User: The target is a glutaredoxin domain-containing protein from Paenibacillus: MKIITVYTMPNCVYCTRIKEWLMENQIKYKEVGSNEIVDTDLIDTIQGFPFTIVKEENGDEHTVLGFNIDMLQKLI

The starting binder is a nanobody: QVQLQESGGGLVQAGGSLRLSCVASGRTISDDFMVWFRQAPGKERKFVAAIMSGSTMYAESVKGRFTISRDNAKNTVHLQMNSLKPEDTAVYYCHSLDGSGQNAYWGKGTQVTVSS

Predicted structure:
């Protein structure tokens, strides 16, 4: 089972839009707010919000920056 | 043509302060996710601080010492750097990402050197 985690920030229009898209398409996901991130290696690489990490059952991870629905659809 | 231009770097003694500026041209950055990164010689580029709409985020190593701010009238992002340490020595890069994640822009960087 794929694990989809969406990272968000307060007052973020595209964070709202990506969550709306996921809900409309009945895609299960976890949300992590910017102040809930504890992984310092992840923090060091942040380029923007939202970003989505799709973790495959085999352990492969894919990161999607921003509201990039085309890329999300390919991974889900 | 989108350009980000950093300024305000230089040599400063430990405990001192610097204020970096990043002026954007070719697009309005008021709605972008703006980030300061830094890169020490031989190291990977690392997140320092970010601002979006007035929400801010800081790397743990700079919390309480650095302040990111935005002046939308001047299309500029600032990084106020106080209580500087030798480990803050790096090239500081300004970065802009739009909400789609498809358009990213980088400045050329400004050198900050903190002597003991």
């Amino acid at each position: 089972m794929k694990i989809i985690t969406v990272y968000t920030m307060p007052n973020c229009v595209y964070c709202t839009r990506i969550k709306e898209w996921l809900m409309e398409n009945q895609i299960k996901y976890k949300e992590v707010g910017s102040n809930e991130i504890v992984d310092t290696d992840l923090i060091d690489t942040i380029q923007g919000f939202p970003f989505t990490i799709v973790k495959e059952e085999n352990g492969d991870e894919h990161t999607v920056l921003g509201f990039n629905i085309d890329m999300l659809q390919k991974l889900i | 043509q989108v350009q980000l231009q950093e300024s305000g770097g230089g040599l400063v003694q430990a405990g001192g302060s610097l204020r970096l500026s990043c002026v954007a041209s070719g697009r309005t950055i008021s709605d972008d996710f703006m980030v300061w990164f830094r890169q020490a010689p031989g190291k990977e580029r690392k997140f320092v601080a970010a601002i979006m709409s007035g929400s801010t985020m800081y790397a743990e190593s700079v919390k309480g010492r650095f302040t990111i701010s935005r002046d939308n009238a001047k299309n500029t992002v600032h990084l106020q750097m106080n209580s500087l340490k030798p480990e803050d020595t790096a090239v500081y890069y300004c970065h802009s990402l739009d909400g789609s994640g498809q358009n990213a822009y980088w400045g050329k960087g400004t050198q900050v050197t903190v002597s003991s």

How does it sit?

Advisor: All structures and binding changes here are computed predictions, not observations. Numbering runs sequentially along each chain, without an antibody scheme.

The binder's Phe33 in CDR1 rests on target Met9 and the Ile46–Phe49 loop. In CDR2, Met52 meets target Cys12, and Met57 meets Ile43, Ile46 and Phe49. Framework residues Lys46 and Phe47 engage target Asp44, while CDR3 reaches Gln47 and Phe67.

User: In CDR3, Gly101 grazes target Leu65, Gly66 and Phe67. What does G101L do?

Advisor: The modelled interaction gets weaker. No reliable pose emerges, perhaps because leucine needs more room than this spot offers.

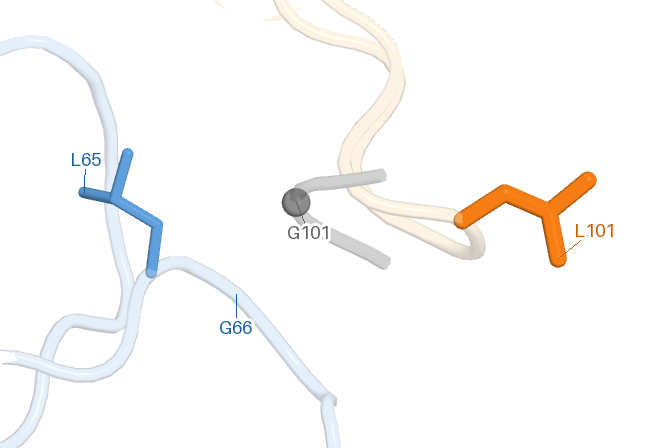
G101L overlaid on the earlier pose near Leu65 and Gly66, with the old side chain gray, the new one orange and target residues blue. The close-ups each come from a single predicted structure, whose polar contacts are dashed; the discussion ignores those that don't recur across predictions.

User: CDR2's Ser55 contacts target Met9 and hydrogen-bonds to Asn11 and the Pro10 backbone. What about S55D?

Advisor: It is expected to reduce affinity. The pose is uncertain, but aspartate cannot donate a hydrogen bond as serine does, which may matter.

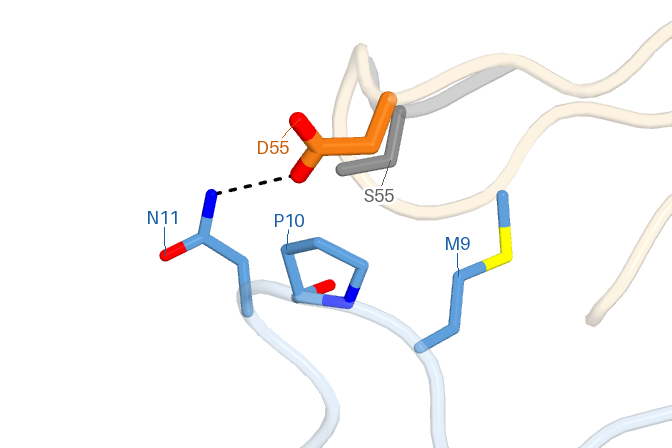
S55D beside target Met9, Pro10 and Asn11.

User: Leu97 in CDR3 brushes target Gln47 and Gly48. And L97S?

Advisor: This is predicted to be advantageous, and it becomes the parent sequence. Ser97 hydrogen-bonds to the Gln47 backbone, suggesting a small polar group suits this loop. Binder Met52 also gains target Met9 and Ser100 gains Tyr14, though Ser55 loses its Pro10 bond.

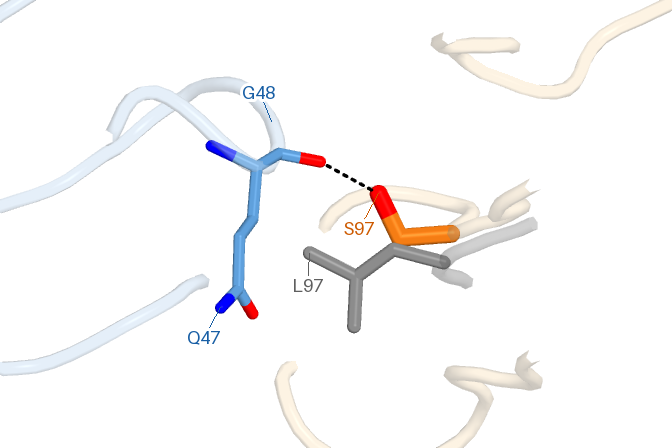
L97S beside target Gln47 and Gly48.

User: With Ser100 now against target Tyr14, how does S100F fare?

Advisor: It is predicted to be tolerated, with no clear gain, so the parent sequence stays. The ring contacts both Tyr14 and Phe67, but that extra packing apparently is not enough.

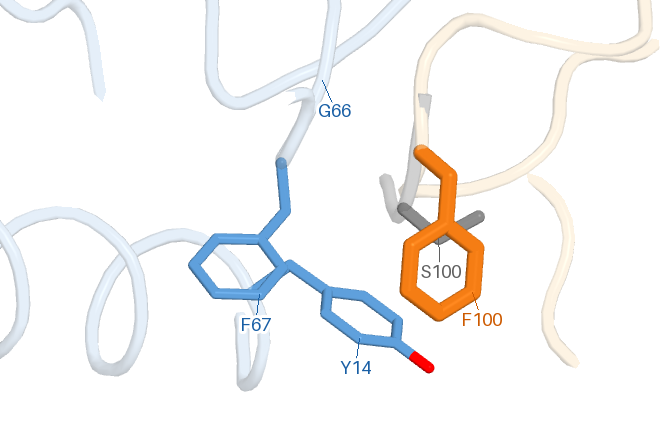
S100F near target Tyr14, Gly66 and Phe67.

User: And G54S/S100Y? Gly54 in CDR2 has no lasting contact, and Ser100 meets Tyr14.

Advisor: The modelled interaction gets stronger, and both changes are kept. Tyr100 lies against target Tyr14 and Phe67 and hydrogen-bonds to Arg17, Ser54 skims Asn11, and Ser55 regains its Pro10 bond. Tyrosine's ring and hydroxyl plausibly help, but this design cannot apportion the credit.

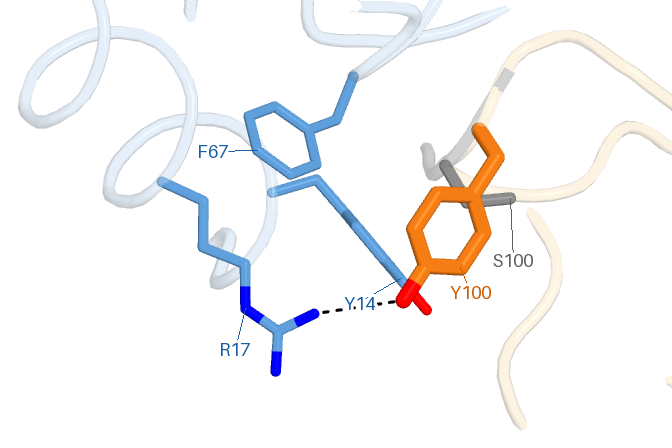
S100Y with target Tyr14, Arg17 and Phe67.

User: Next is D32Y/M57L. Asp32 in CDR1 makes no steady contact, while Met57 sits on target Ile43, Ile46 and Phe49.

Advisor: The pair is expected to reduce affinity sharply. Tyr32 finds no partner, Leu57 keeps Phe49 but trades the isoleucines for Ser34, and binder His95 loses Gln47. Branched leucine may fit the hydrophobic patch less well than flexible methionine, though either change could be responsible.

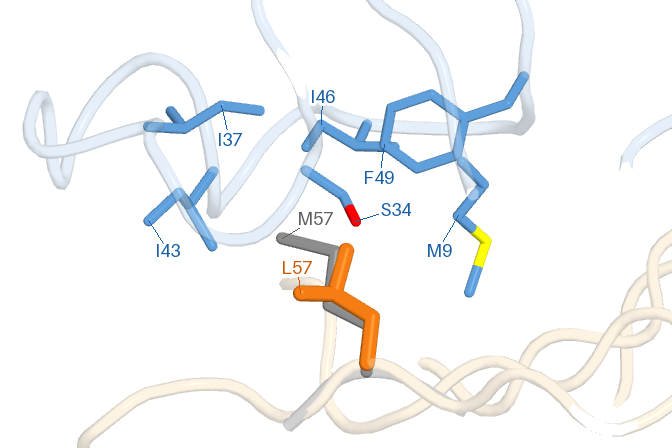
M57L among target Ser34, Ile43, Ile46 and Phe49.

User: Thr56 in CDR2 only grazes target Met9. Does T56I matter?

Advisor: Predicted binding is essentially unchanged, and the change is not kept. Isoleucine is just as marginal against Met9, so the position seems peripheral.

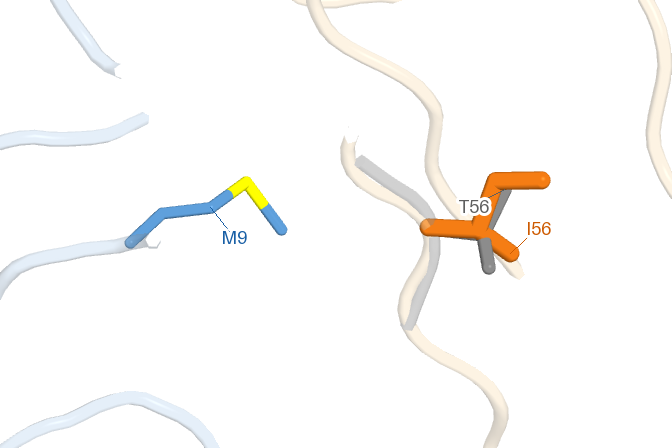
T56I near target Met9.

User: Gly99 in CDR3 forms a backbone-to-backbone hydrogen bond with target Phe67. What happens with G99D?

Advisor: The modelled interaction gets much weaker. There is no dependable pose, but such a close backbone approach may leave no space for a charged side chain.

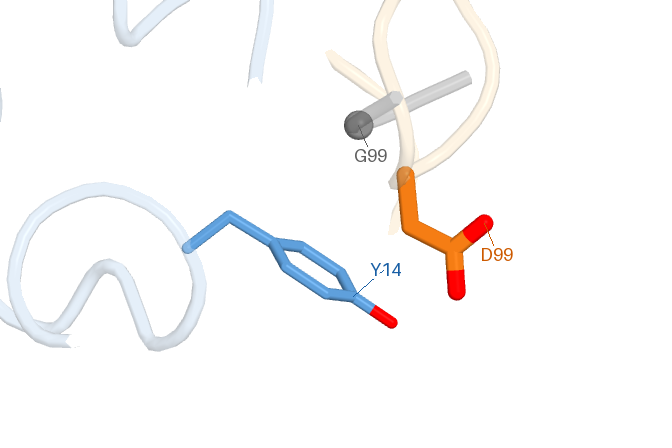
G99D near target Tyr14.

User: His95 lies against target Gln47, and Ser97 bonds to its backbone. What of H95F/S97Y?

Advisor: Together they are predicted to be highly damaging. No trustworthy pose results. The bulkier rings could crowd the Gln47 loop, but their effects cannot be separated.

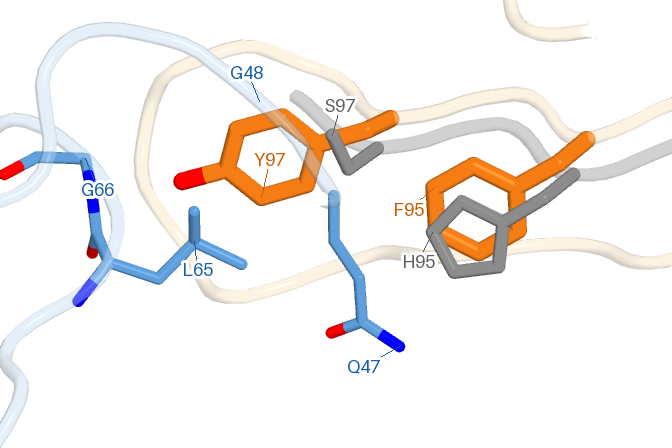
H95F/S97Y near target Gln47, Gly48, Leu65 and Gly66.

User: And S97P alone, at that same bond to Gln47?

Advisor: A large drop in affinity is expected. Proline only brushes target Gln47, Gly48 and Leu65. It has no hydrogen-bond donor and may also distort CDR3.

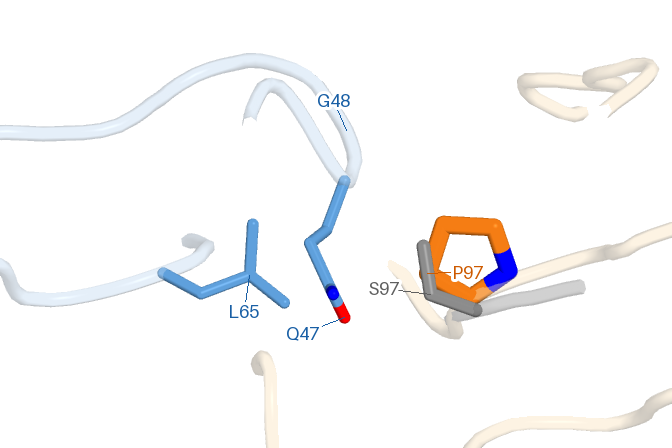
S97P near target Gln47, Gly48 and Leu65.

User: Gly101 now lightly touches target Leu65, Gly66 and Asn68. How about G101R?

Advisor: That greatly weakens the modelled interaction. Arginine finds no stable contact, binder Gln102 settles against Leu65, and Tyr100 loses its Arg17 bond, suggesting the loop shifts.

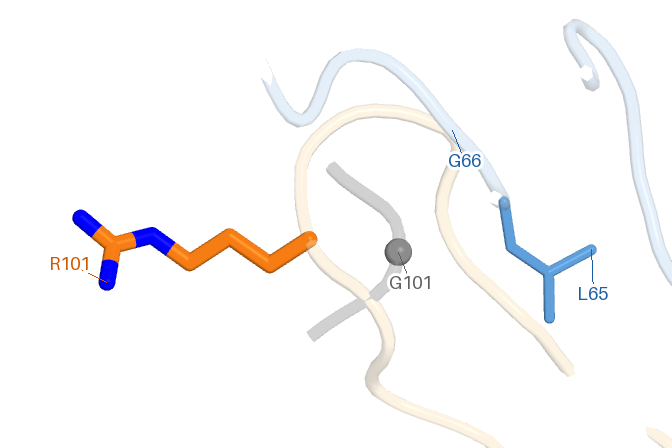
G101R near target Leu65 and Gly66.

User: Tyr100 contacts target Tyr14, Phe67 and Arg17. What does reverting it with Y100S do?

Advisor: It is expected to reduce affinity. Serine keeps only Tyr14, and binder Ser55 loses Met9 and Pro10. Since Ser54 is still present, this shows that tyrosine itself contributes in the model.

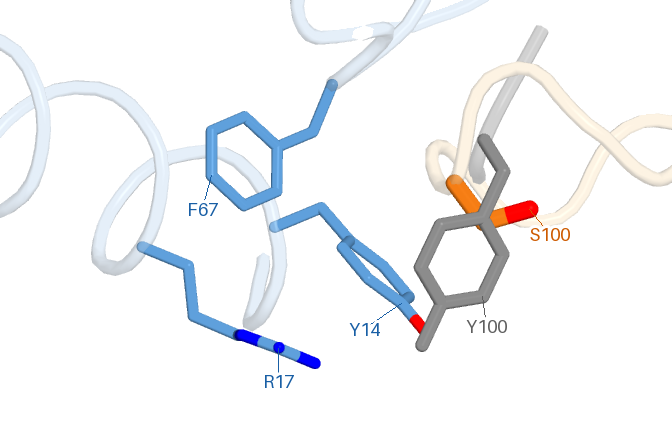
Y100S with target Tyr14, Arg17 and Phe67.

User: Ser55 rests on target Met9 and bonds to the Pro10 backbone. What about S55G?

Advisor: The change is predicted to be damaging. Glycine hardly reaches Met9 and the bond disappears, so serine's hydroxyl is probably useful.

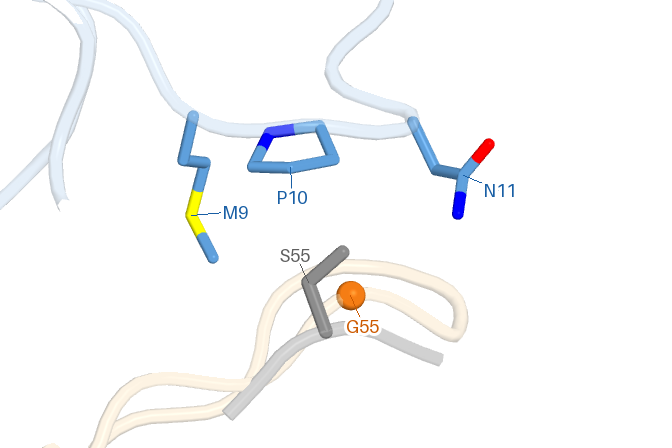
S55G beside target Met9, Pro10 and Asn11.

User: What does G101N do, where glycine skims target Leu65, Gly66 and Asn68?

Advisor: The modelled interaction gets far weaker. Asparagine just grazes Leu65, while the Ser97–Gln47 and Tyr100–Arg17 bonds vanish. With leucine and arginine also disfavored, the loop likely needs glycine's small size or backbone freedom.

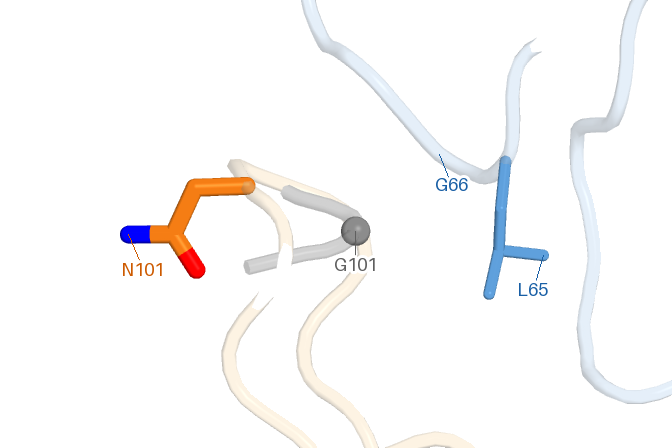
G101N near target Leu65 and Gly66.

User: Met52 lies against target Cys12. And M52F?

Advisor: It is expected to enhance affinity, and joins the parent sequence. Phe52 keeps Cys12 and adds Tyr14, so its ring probably covers this surface more fully. Tyr100 still meets Tyr14 and Phe67, though its Arg17 bond no longer appears.

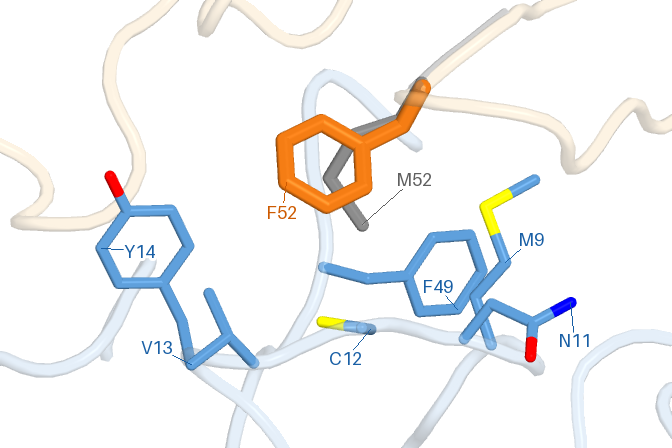
M52F among target Met9, Cys12, Tyr14 and Phe49.

User: How does Y100G affect that packing on Tyr14 and Phe67?

Advisor: It is predicted to be severely damaging. Glycine makes only glancing contacts, and Phe52 also loses Tyr14, hinting that the binder's rings support each other there.

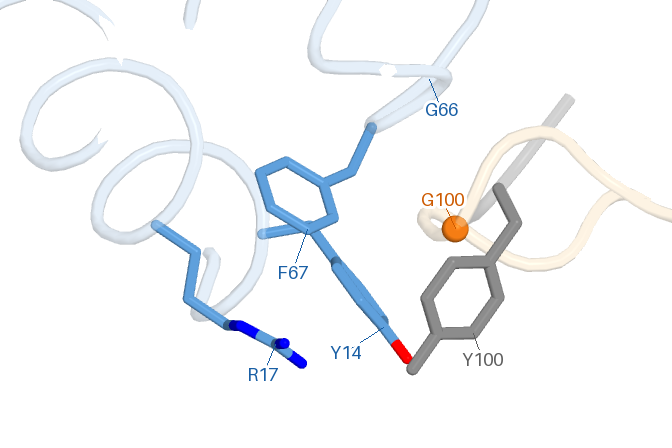
Y100G near target Tyr14, Arg17 and Phe67.

User: Phe33 covers target Met9, Gly48 and Phe49, and Tyr100 meets Tyr14 and Phe67. What about F33P/Y100F?

Advisor: Expected affinity falls steeply, and no credible pose remains. Proline removes a central ring and may bend CDR1, but the lost hydroxyl at 100 could contribute too.

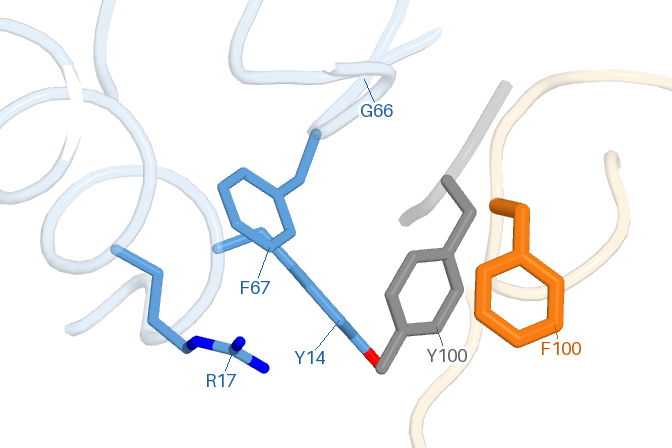
Y100F overlaid on the earlier pose near target Tyr14, Arg17 and Phe67.

User: And S55H, where serine meets Met9 and bonds to Pro10?

Advisor: The modelled interaction weakens considerably. Histidine contacts target Met9, Pro10 and Asn11 but lacks the hydrogen bond, and binder Lys46 loses its salt bridge to Asp44. The larger ring may nudge the whole nanobody.

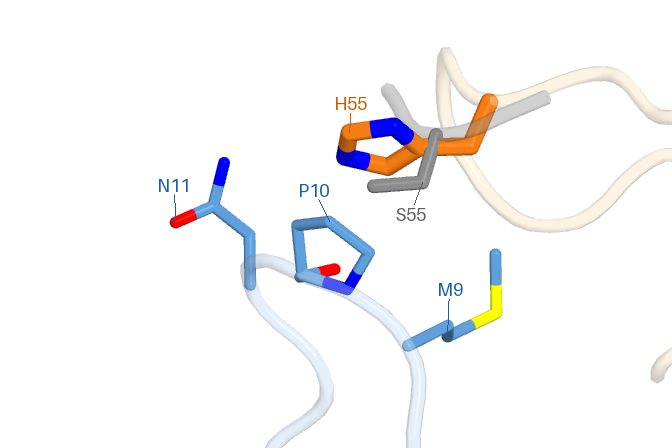
S55H beside target Met9, Pro10 and Asn11.

User: Asp31 in CDR1 brushes target Tyr14, while Tyr100 rests on it and Phe67. What does D31I/Y100L do?

Advisor: This is expected to reduce affinity greatly. Ile31 has no steady contact. Leu100 keeps Tyr14 and Phe67, but Phe52 loses Tyr14 and Ser55 loses Met9. Leucine may replace the ring poorly, although neither change is isolated.

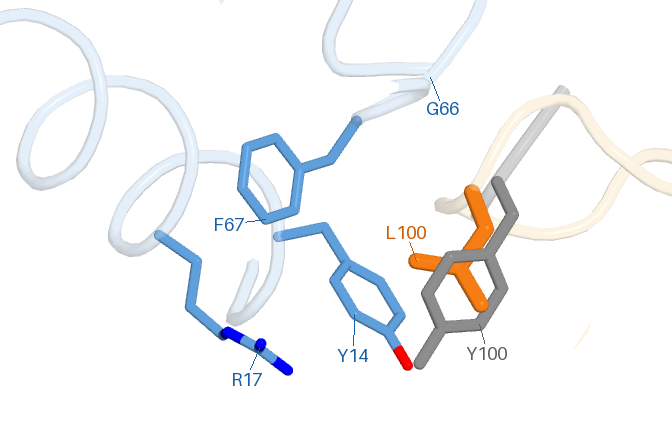
Y100L near target Tyr14, Arg17 and Phe67.

User: Which design comes out best?

Advisor: The one carrying M52F/G54S/L97S/S100Y, whose modelled interaction is much stronger than the starting design's, with a confidently predicted interface: QVQLQESGGGLVQAGGSLRLSCVASGRTISDDFMVWFRQAPGKERKFVAAIFSSSTMYAESVKGRFTISRDNAKNTVHLQMNSLKPEDTAVYYCHSSDGYGQNAYWGKGTQVTVSS

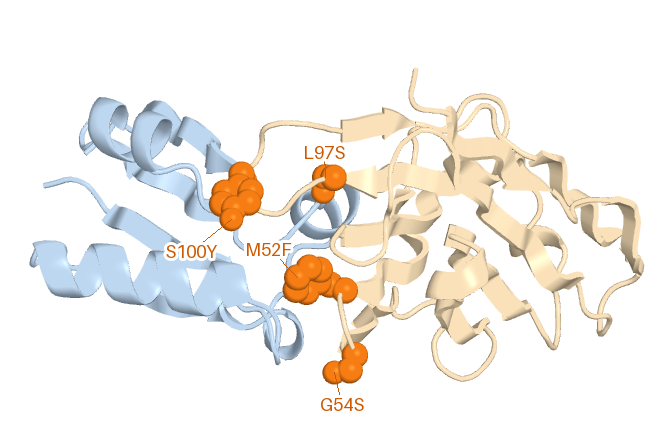
The final complex, with the target pale blue, the binder pale orange and side chains differing from the start as orange spheres.

User: What does this target want from a binder?

Advisor: The predictions favor aromatic side chains around target Tyr14: Phe52, which also covers Cys12, and Tyr100, which also meets Phe67. They favor small hydrogen-bonding serines at binder positions 55 and 97, facing the Pro10 and Gln47 backbones, and glycines at 99 and 101.

The best model also retains Phe33 and Met57 on the hydrophobic patch around target Phe49, His95 against Gln47, and Lys46 and Phe47 at Asp44, though none was changed alone. Isoleucine is tolerated at 56, and Ser54's own contribution is unresolved.

The predictions argue against adding side chains at 99 or 101, replacing Ser55, putting proline at 97, or shrinking Tyr100 to serine or glycine.